Engineer: The target is a toll/interleukin-1 receptor domain-containing protein from Streptococcus.

Target sequence: MNKPIIFISHITEEGKVAKKLKEIIFDHYRGAIDIFVSSDRESILGGTDYFNSIIDNLDKCELMITLCSPESVKRGWINFEAGYGAARKIQVIPLLYNGLEFDEISSSPIVRFQGFKMNNDDLNSILKLIDNKVGFTPTYYNFEEFIQFVHHFEKEDYSQRRFFHKFEELIGISNIKNTLLYDTEDERSMVNTTNKKYQLLEEILFEFDYEKEIELVFRGGERRNSGFEKNGFNITYSEQMREVLAKRYLLNN

Starting minibinder: MDEILEFFKKSKEYGRGFFAGYLAELAKEKGMTVEEFRKLKEEYLKNNPDLEEAFDEAEAVVERR

Folding the sequences together gives this model.
């Protein structure tokens, strides 16, 4: 007969956690289940294959794990997938991590579901729910290495979010978007600045260790009564940083 | 439907997406045509204009079937 499908819902920024969880669960069941991992990339006109794949798996899955972080619970597609599952009356399992606590989601529709935390006991409770769905005798897995991996991800993700908050305050979301959209050798977006703003930006790039990923290229200034004042720069991003920023600033939600 | 609607109005920030997904599945389960869904949408938006985005999201899914 057909293998049960487990649906794992996550936001794109948290894909490393979702991928690792999928690998562990898939290997644990030795191919007795299929696992579909859905990121919150929006379906856009012309992107119908991915969208249809999501809906097809939403229609077929027997259990859904939703990775819930302070960021992910705000995303429309994460909530869309949970709502679809609720209407199907399948088990929707919020897995809370990255500093999210149960009382922080009290106003969220996700509060309707039994929530679990990223610890060994709760993860094995999820395995028991999967065991019941596939008719297995209760199983066990030691998630301690996975939990340590998640803890490391949480530290990096926290640091990166702190950086992006400061980055937005200094140059603004509109300028960030423009530097991503207009980044050819012939037409780079200029960011207006002052000496103080430029220095502060250099300081946060150093503080968060992004100097190699985000390069400021000085482009202009003018003489003032108080000395030379920087008034513009271009930004060059590494390929990796460009991908991260595009996911955060150019994708809806 | 009405009980679920009231719950998701209280959820505001998170409720739009959840309600849209719920509607999309319910429309599929009931075998609704796009035209039938649009009539439902028009009926509900008369008194619930703040839900237009959620109904639009669900409608897009119904249209793609």
């Amino acid at each position: 007969m057909n293998k049960p499908i487990i649906f794992i819902s996550h936001i794109t920024e948290e894909g490393k956690v979702a991928k690792k969880l999928k690998e562990i669960i898939f290997d644990h069941y030795r191919g007795a289940i299929d696992i579909f991992v859905s990121s919150d990339r929006e379906s856009i006109l012309g992107g119908t294959d991915y969208f249809n794949s999501i809906i097809d798996n939403l229609d077929k899955c027997e259990l859904m794990i939703t990775l819930c972080s302070p960021e992910s619970v705000k995303r429309g597609w994460i909530n869309f997938e949970a709502g679809y599952g609720a209407a199907r009356k399948i088990q929707v399992i919020p897995l809370l991590y990255n500093g999210l606590e149960f009382d922080e989601i009290s106003s969220s529709p996700i509060v309707r579901f039994q929530g679990f935390k990223m610890n060994n006991d709760d993860l094995n409770s999820i395995l028991k729910l999967i065991d019941n769905k596939v008719g297995f005798t209760p199983t066990y897995y030691n998630f301690e290495e996975f939990i340590q991996f998640v803890h490391h991800f949480e530290k990096e993700d926290y640091s990166q979010r702190r950086f992006f908050h400061k980055f937005e305050e200094l140059i603004g979301i509109s300028n960030i978007k423009n530097t991503l959209l207009y980044d050819t050798e012939d037409e780079r977006s200029m960011v207006n600045t002052t000496n103080k703003k430029y220095q502060l930006l250099e300081e946060i790039l150093f503080e968060f260790d992004y100097e190699k990923e985000i390069e400021l290229v000085f482009r202009g200034g003018e003489r003032r009564n108080s000395g030379f004042e920087k008034n513009g720069f271009n930004i060059t991003y590494s390929e990796q940083m460009r991908e991260v920023l595009a996911k955060r600033y150019l994708l809806n939600n | 439907m009405d009980e679920i609607l009231e719950f998701f109005k209280k959820s505001k920030e998170y409720g739009r997406g959840f309600f849209a997904g719920y509607l999309a599945e319910l429309a599929k389960e009931k075998g609704m045509t796009v035209e039938e869904f649009r009539k439902l949408k028009e009926e509900y938006l008369k008194n619930n204009p703040d839900l237009e985005e959620a109904f639009d999201e669900a409608e897009a899914v119904v249209e793609r079937r």

Analyst: All structures and binding changes here come from computation, with nothing measured in the lab.

Engineer: What does F8Y do in the binder's first helix?

Analyst: Computed binding stays about the same. F8 rests against target P109, whereas the tyrosine finds no steady partner. Elsewhere, binder Y22 picks up target G83, and binder V61 trades target F51 for I55. The contact from position 8 seems dispensable, and the starting design remains our template.

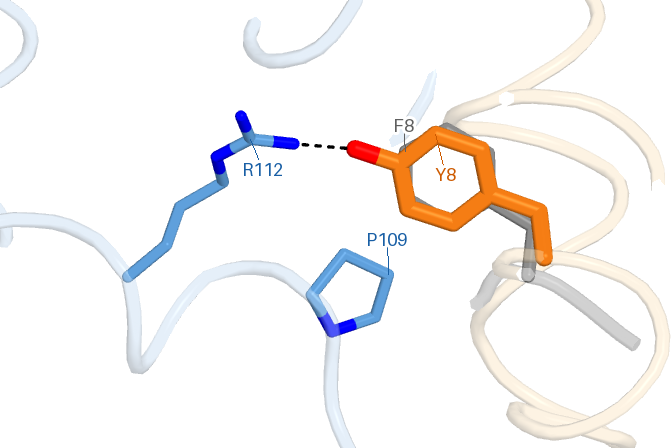
F8Y near target P109 and R112, with the old side chain in gray, the new one in orange and target residues in blue. Here and below, any dashes link polar atoms that lie close in one sampled model; a bond that most other predictions lack is treated as absent in the text.

Engineer: What about E25Q in helix 2 together with R65L at the binder's C-terminus?

Analyst: The modelled interface improves. Q25 lies against target Y84, A87 and R88, as the glutamate does, but without the charge. R65 has no steady contact, while L65 packs on target I55. Binder K28 also reaches I55, though binder A24 loses target Y84. Covering an isoleucine with a leucine is a plausible source of the gain, but neither mutation is tested alone. This design becomes the template.

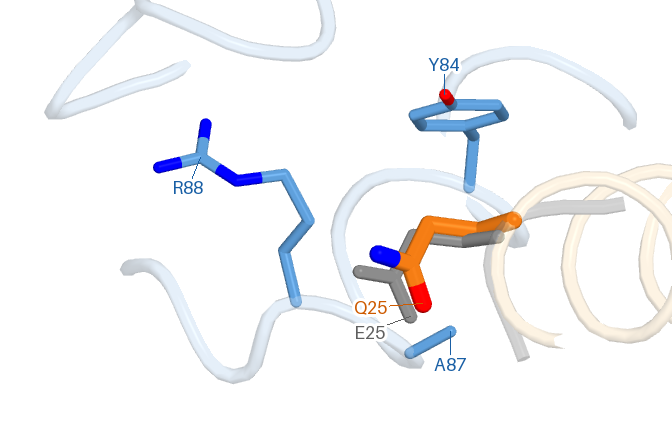
E25Q with target Y84, A87 and R88.

Engineer: How does the binder fare with F18Y and G21D, both in helix 2?

Analyst: Computed binding goes down sharply, and the design has no reliable placement on the target. In the template, F18 nestles among target N79, A82, G83, A86, P109, R112 and F113, while G21 just grazes target F80, G83 and Y84. Glycine lets helices approach closely, so an aspartate could crowd that spot and bury a charge. This pair alone can't separate the two mutations, and we keep the template.

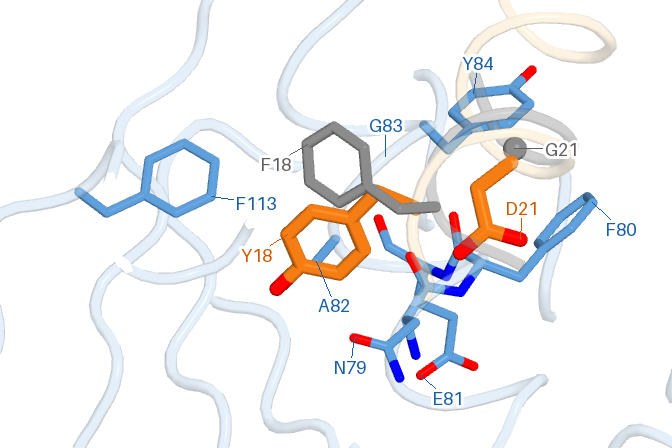
F18Y and G21D overlaid on the template's pose, with target N79 through Y84 and F113.

Engineer: And F18Y by itself?

Analyst: The calculation shows no real change. Y18 keeps the phenylalanine's partners except target R112, and binder Y14 picks up target V73. The site evidently accepts a hydroxyl, which points to G21D as the main problem in the previous design. The template retains F18.

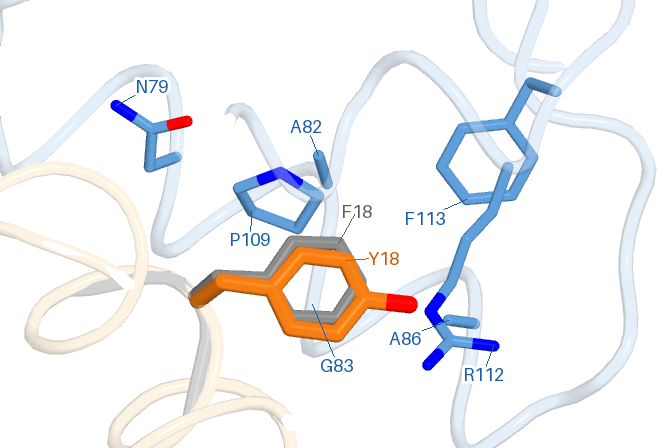
F18Y among target N79, A82, G83, A86, P109, R112 and F113.

Engineer: What happens with A20E and Y22F on the same helix?

Analyst: The pair is predicted to destabilize the complex. E20 still touches target F80, and F22 keeps the tyrosine's contacts with target A86 and A87. Binder A24 gains target Y84 and binder L65 gains target F51, but binder K28 stops packing against target D59. A carboxylate may suit the face of F80 less well than a methyl does, though the missing hydroxyl at 22 could also matter. Neither mutation is kept.

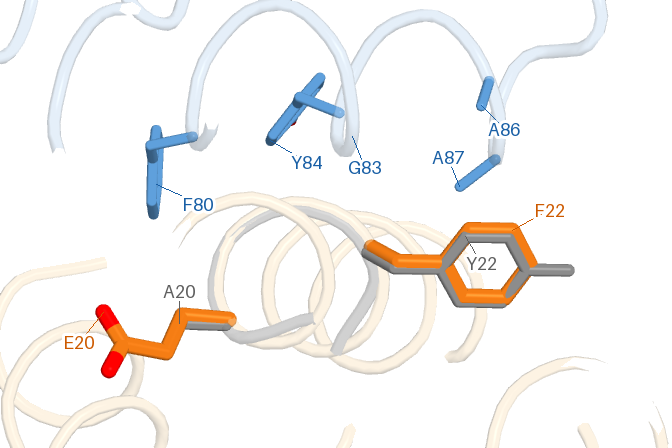
A20E and Y22F beside target F80, G83, Y84, A86 and A87.

Engineer: Suppose the binder carries E13K, in the loop after helix 1, and G21R.

Analyst: That is strongly disfavored by the calculation, with no convincing bound arrangement. The template's E13 only brushes target S107, whereas G21 sits by the target helix bearing F80, G83 and Y84. Designs with either charge at 21 now fare very poorly, suggesting there is little room for a side chain, although E13K may contribute. The template stands.

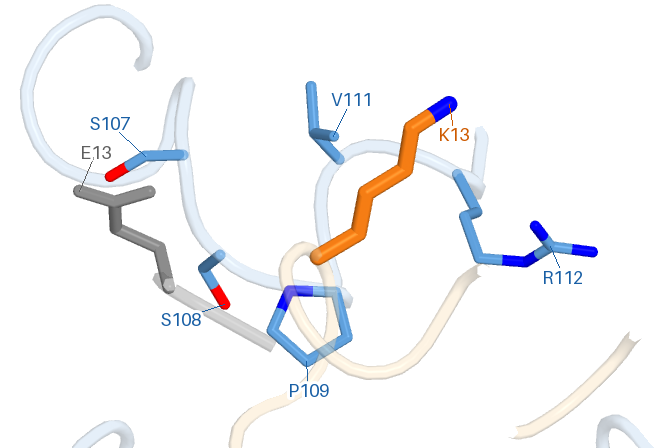
E13K superimposed on the template's pose, near target S107, S108, P109, V111 and R112.

Engineer: What does Y22V do?

Analyst: The modelled interaction is about as strong as before. Valine touches target G83 and A87, where tyrosine covers A86 and A87. Binder A24 gains target Y84, and binder F18 loses target R112. These small target residues apparently need no aromatic ring or hydroxyl opposite them, which shifts suspicion toward A20E in the earlier pair. Y22 stays.

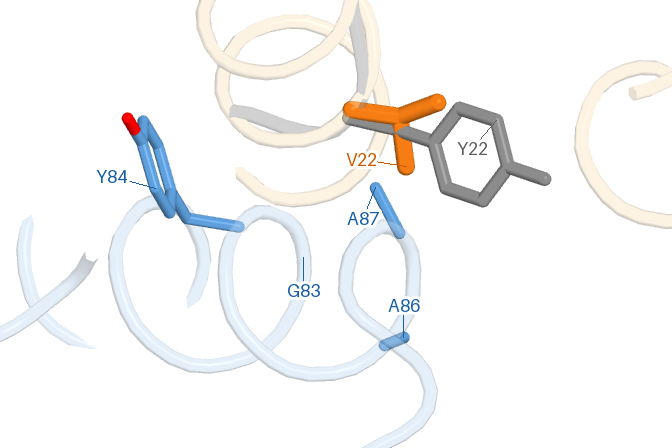
Y22V facing target G83, Y84, A86 and A87.

Engineer: How about G17H, early in the binder's second helix?

Analyst: Computed binding holds level. G17 makes only glancing contact with target G76, N79 and F80, and the histidine settles against G76. This glycine position seems to have room for a ring, but filling it brings no predicted benefit, so it isn't adopted.

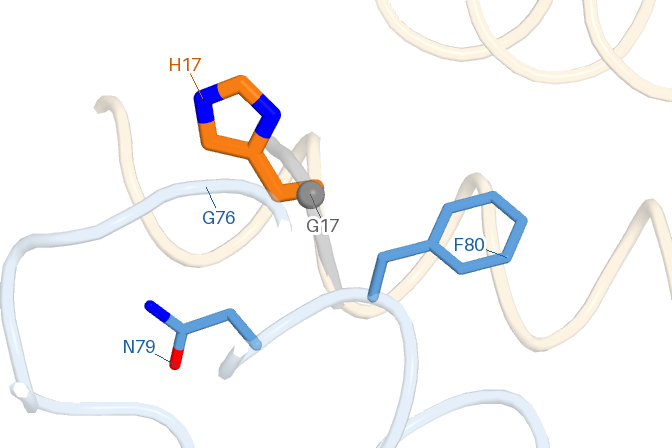
G17H next to target G76, N79 and F80.

Engineer: And A24V, further along that helix?

Analyst: The modelled interaction gets stronger. In the template, alanine reaches only target F80, while valine packs against both F80 and Y84. Binder L65 also gains target F51. Alanine touches Y84 in some other designs without an improvement, so the benefit probably comes from valine's extra methyl groups filling the space beside the two rings more fully. A24V joins the template.

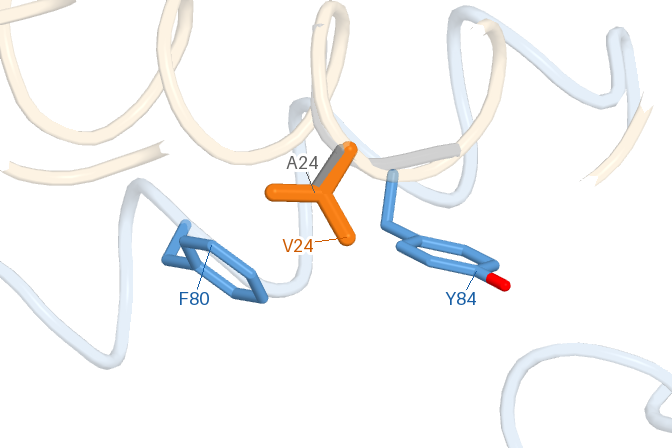
A24V against target F80 and Y84.

Engineer: What comes of Y22M combined with R64S, in the binder's fourth helix?

Analyst: The modelled interface deteriorates. M22 touches target G83 and A87 instead of A86 and A87, and binder F18 loses target R112. The same shifts are harmless with Y22V, so they hardly explain this result. S64 still contacts target F51, but serine offers that ring much less surface than arginine's long chain. That may be the cost, though it isn't isolated. We carry neither forward.

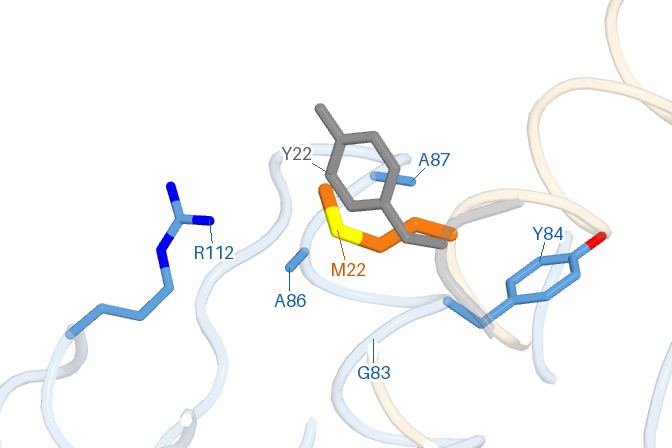
Y22M with target G83, Y84, A86, A87 and R112.

Engineer: What about L5V in helix 1 with K28R in helix 2?

Analyst: The calculation rates it about even with the template. Neither residue at binder position 5 holds a steady target contact. R28 preserves the lysine's salt bridge to target D59 and its packing on I55, gives up packing on D59, and adds packing and a hydrogen bond with target Y84. Either positive residue appears to serve, and the template is unchanged.

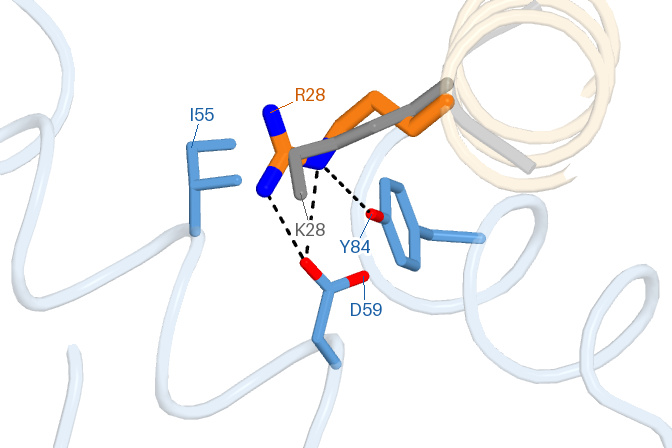
K28R near target I55, D59 and Y84.

Engineer: How do F18W and Q25K work out together?

Analyst: They are predicted to destabilize the complex severely. W18 loses target N79 and R112 and picks up I110, while K25 keeps the glutamine's partners, target Y84, A87 and R88. Binder F7 comes away from target P109 and R112, binder Y14 moves from target K74 to P109, and binder R64 gains a hydrogen bond to the target's G46 backbone. The bulkier indole may push the binder's first helix out of place, and lysine puts a positive charge near target R88. Either could be responsible, and both are dropped.

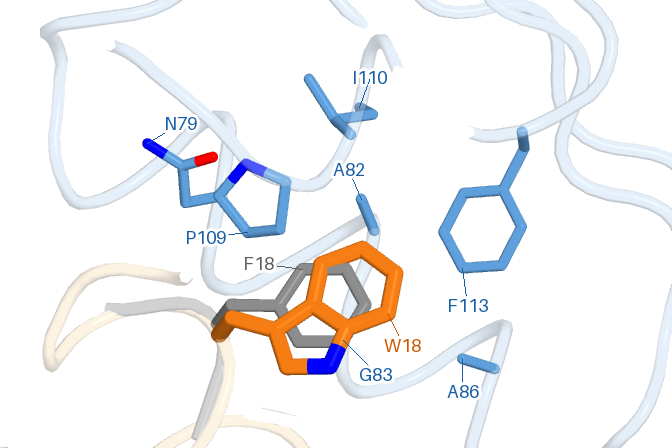
F18W among target N79, A82, G83, A86, P109, I110 and F113.

Engineer: And V61I with R64K, both in helix 4?

Analyst: Computed binding is essentially unchanged. I61 contacts target F51 and F80 just as valine does, and K64 takes over the arginine's packing on F51, though binder L65 loses that ring. Lysine's tolerance here fits the idea that a long side chain is useful at 64. The template stays as it is.

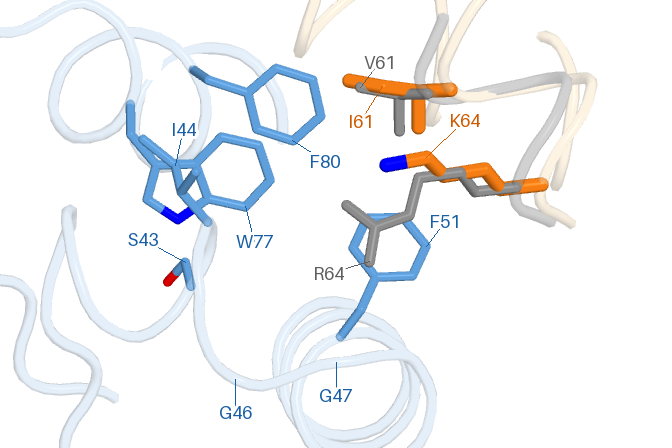
V61I and R64K with target S43, I44, G46, G47, F51, W77 and F80.

Engineer: What does A20G do to the binder?

Analyst: Computed binding goes down. Alanine's methyl rests on target F80, which glycine scarcely reaches, and binder K28 loses its packing on target D59. Glycine probably sacrifices a snug nonpolar contact and may also loosen the helix. We keep A20.

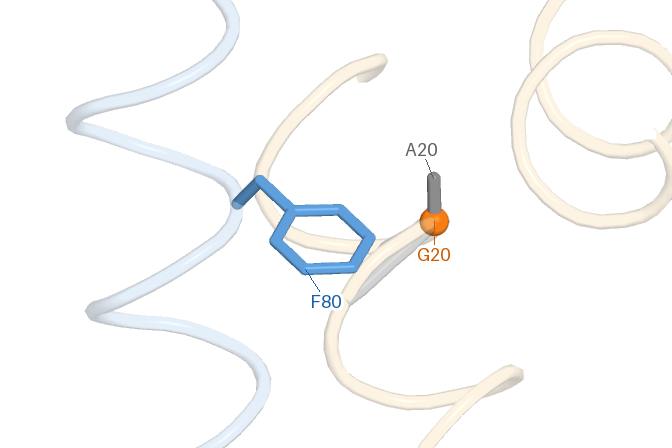
A20G beside target F80.

Engineer: And G15I, at the start of helix 2?

Analyst: It is disfavored by the calculation. Isoleucine packs on target P109, which the glycine only skims, and binder F18 loses target R112. That loss is tolerated in other designs, so the contacts give no clear explanation. A branched side chain might strain the backbone where it leaves the loop. G15 stays.

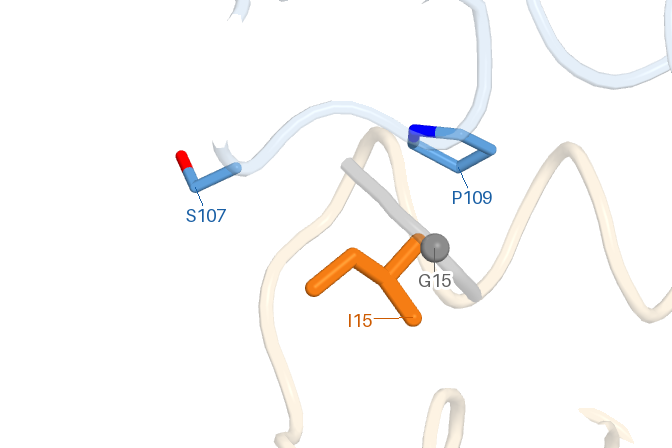
G15I near target S107 and P109.

Engineer: Which design is best overall?

Analyst: The template carrying A24V, E25Q and R65L. Its interface is confidently modelled, and its predicted binding is stronger than the starting design's.

Final sequence: MDEILEFFKKSKEYGRGFFAGYLVQLAKEKGMTVEEFRKLKEEYLKNNPDLEEAFDEAEAVVERL

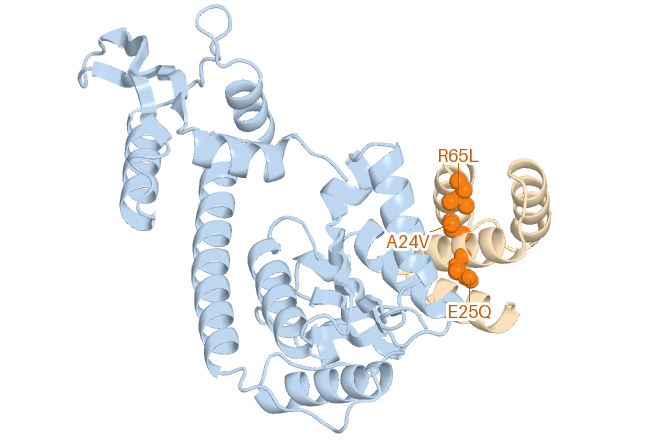
The final complex, with the target in pale blue, the binder in pale orange and side chains that differ from the start as orange spheres.

Engineer: So what does this target want from a binder?

Analyst: The predictions favor a helix lying close along the target's N79 to R88 stretch, with nonpolar side chains sized to fit. Binder position 18 takes phenylalanine or tyrosine in the site running from target A82 to P109 and F113, flanked by binder F7 on target P109 and R112. Alanine at binder 20 and valine at 24 suit target F80, with the valine also covering Y84, and glycine at 21 appears to permit the close approach.

Toward the edge, they favor lysine or arginine at binder 28 opposite target D59, and glutamine at 25 together with leucine at 65. Target F51 and I55 are covered by that leucine, valine or isoleucine at binder 61, and a long side chain at 64. Binder positions 8, 17 and 22 allow some variation.

The calculation argues against large or charged residues at binder 21, glycine at 20 and isoleucine at 15. A20E, the pair F18W and Q25K, and the pair Y22M and R64S also look best avoided, though the blame within those combined designs is uncertain.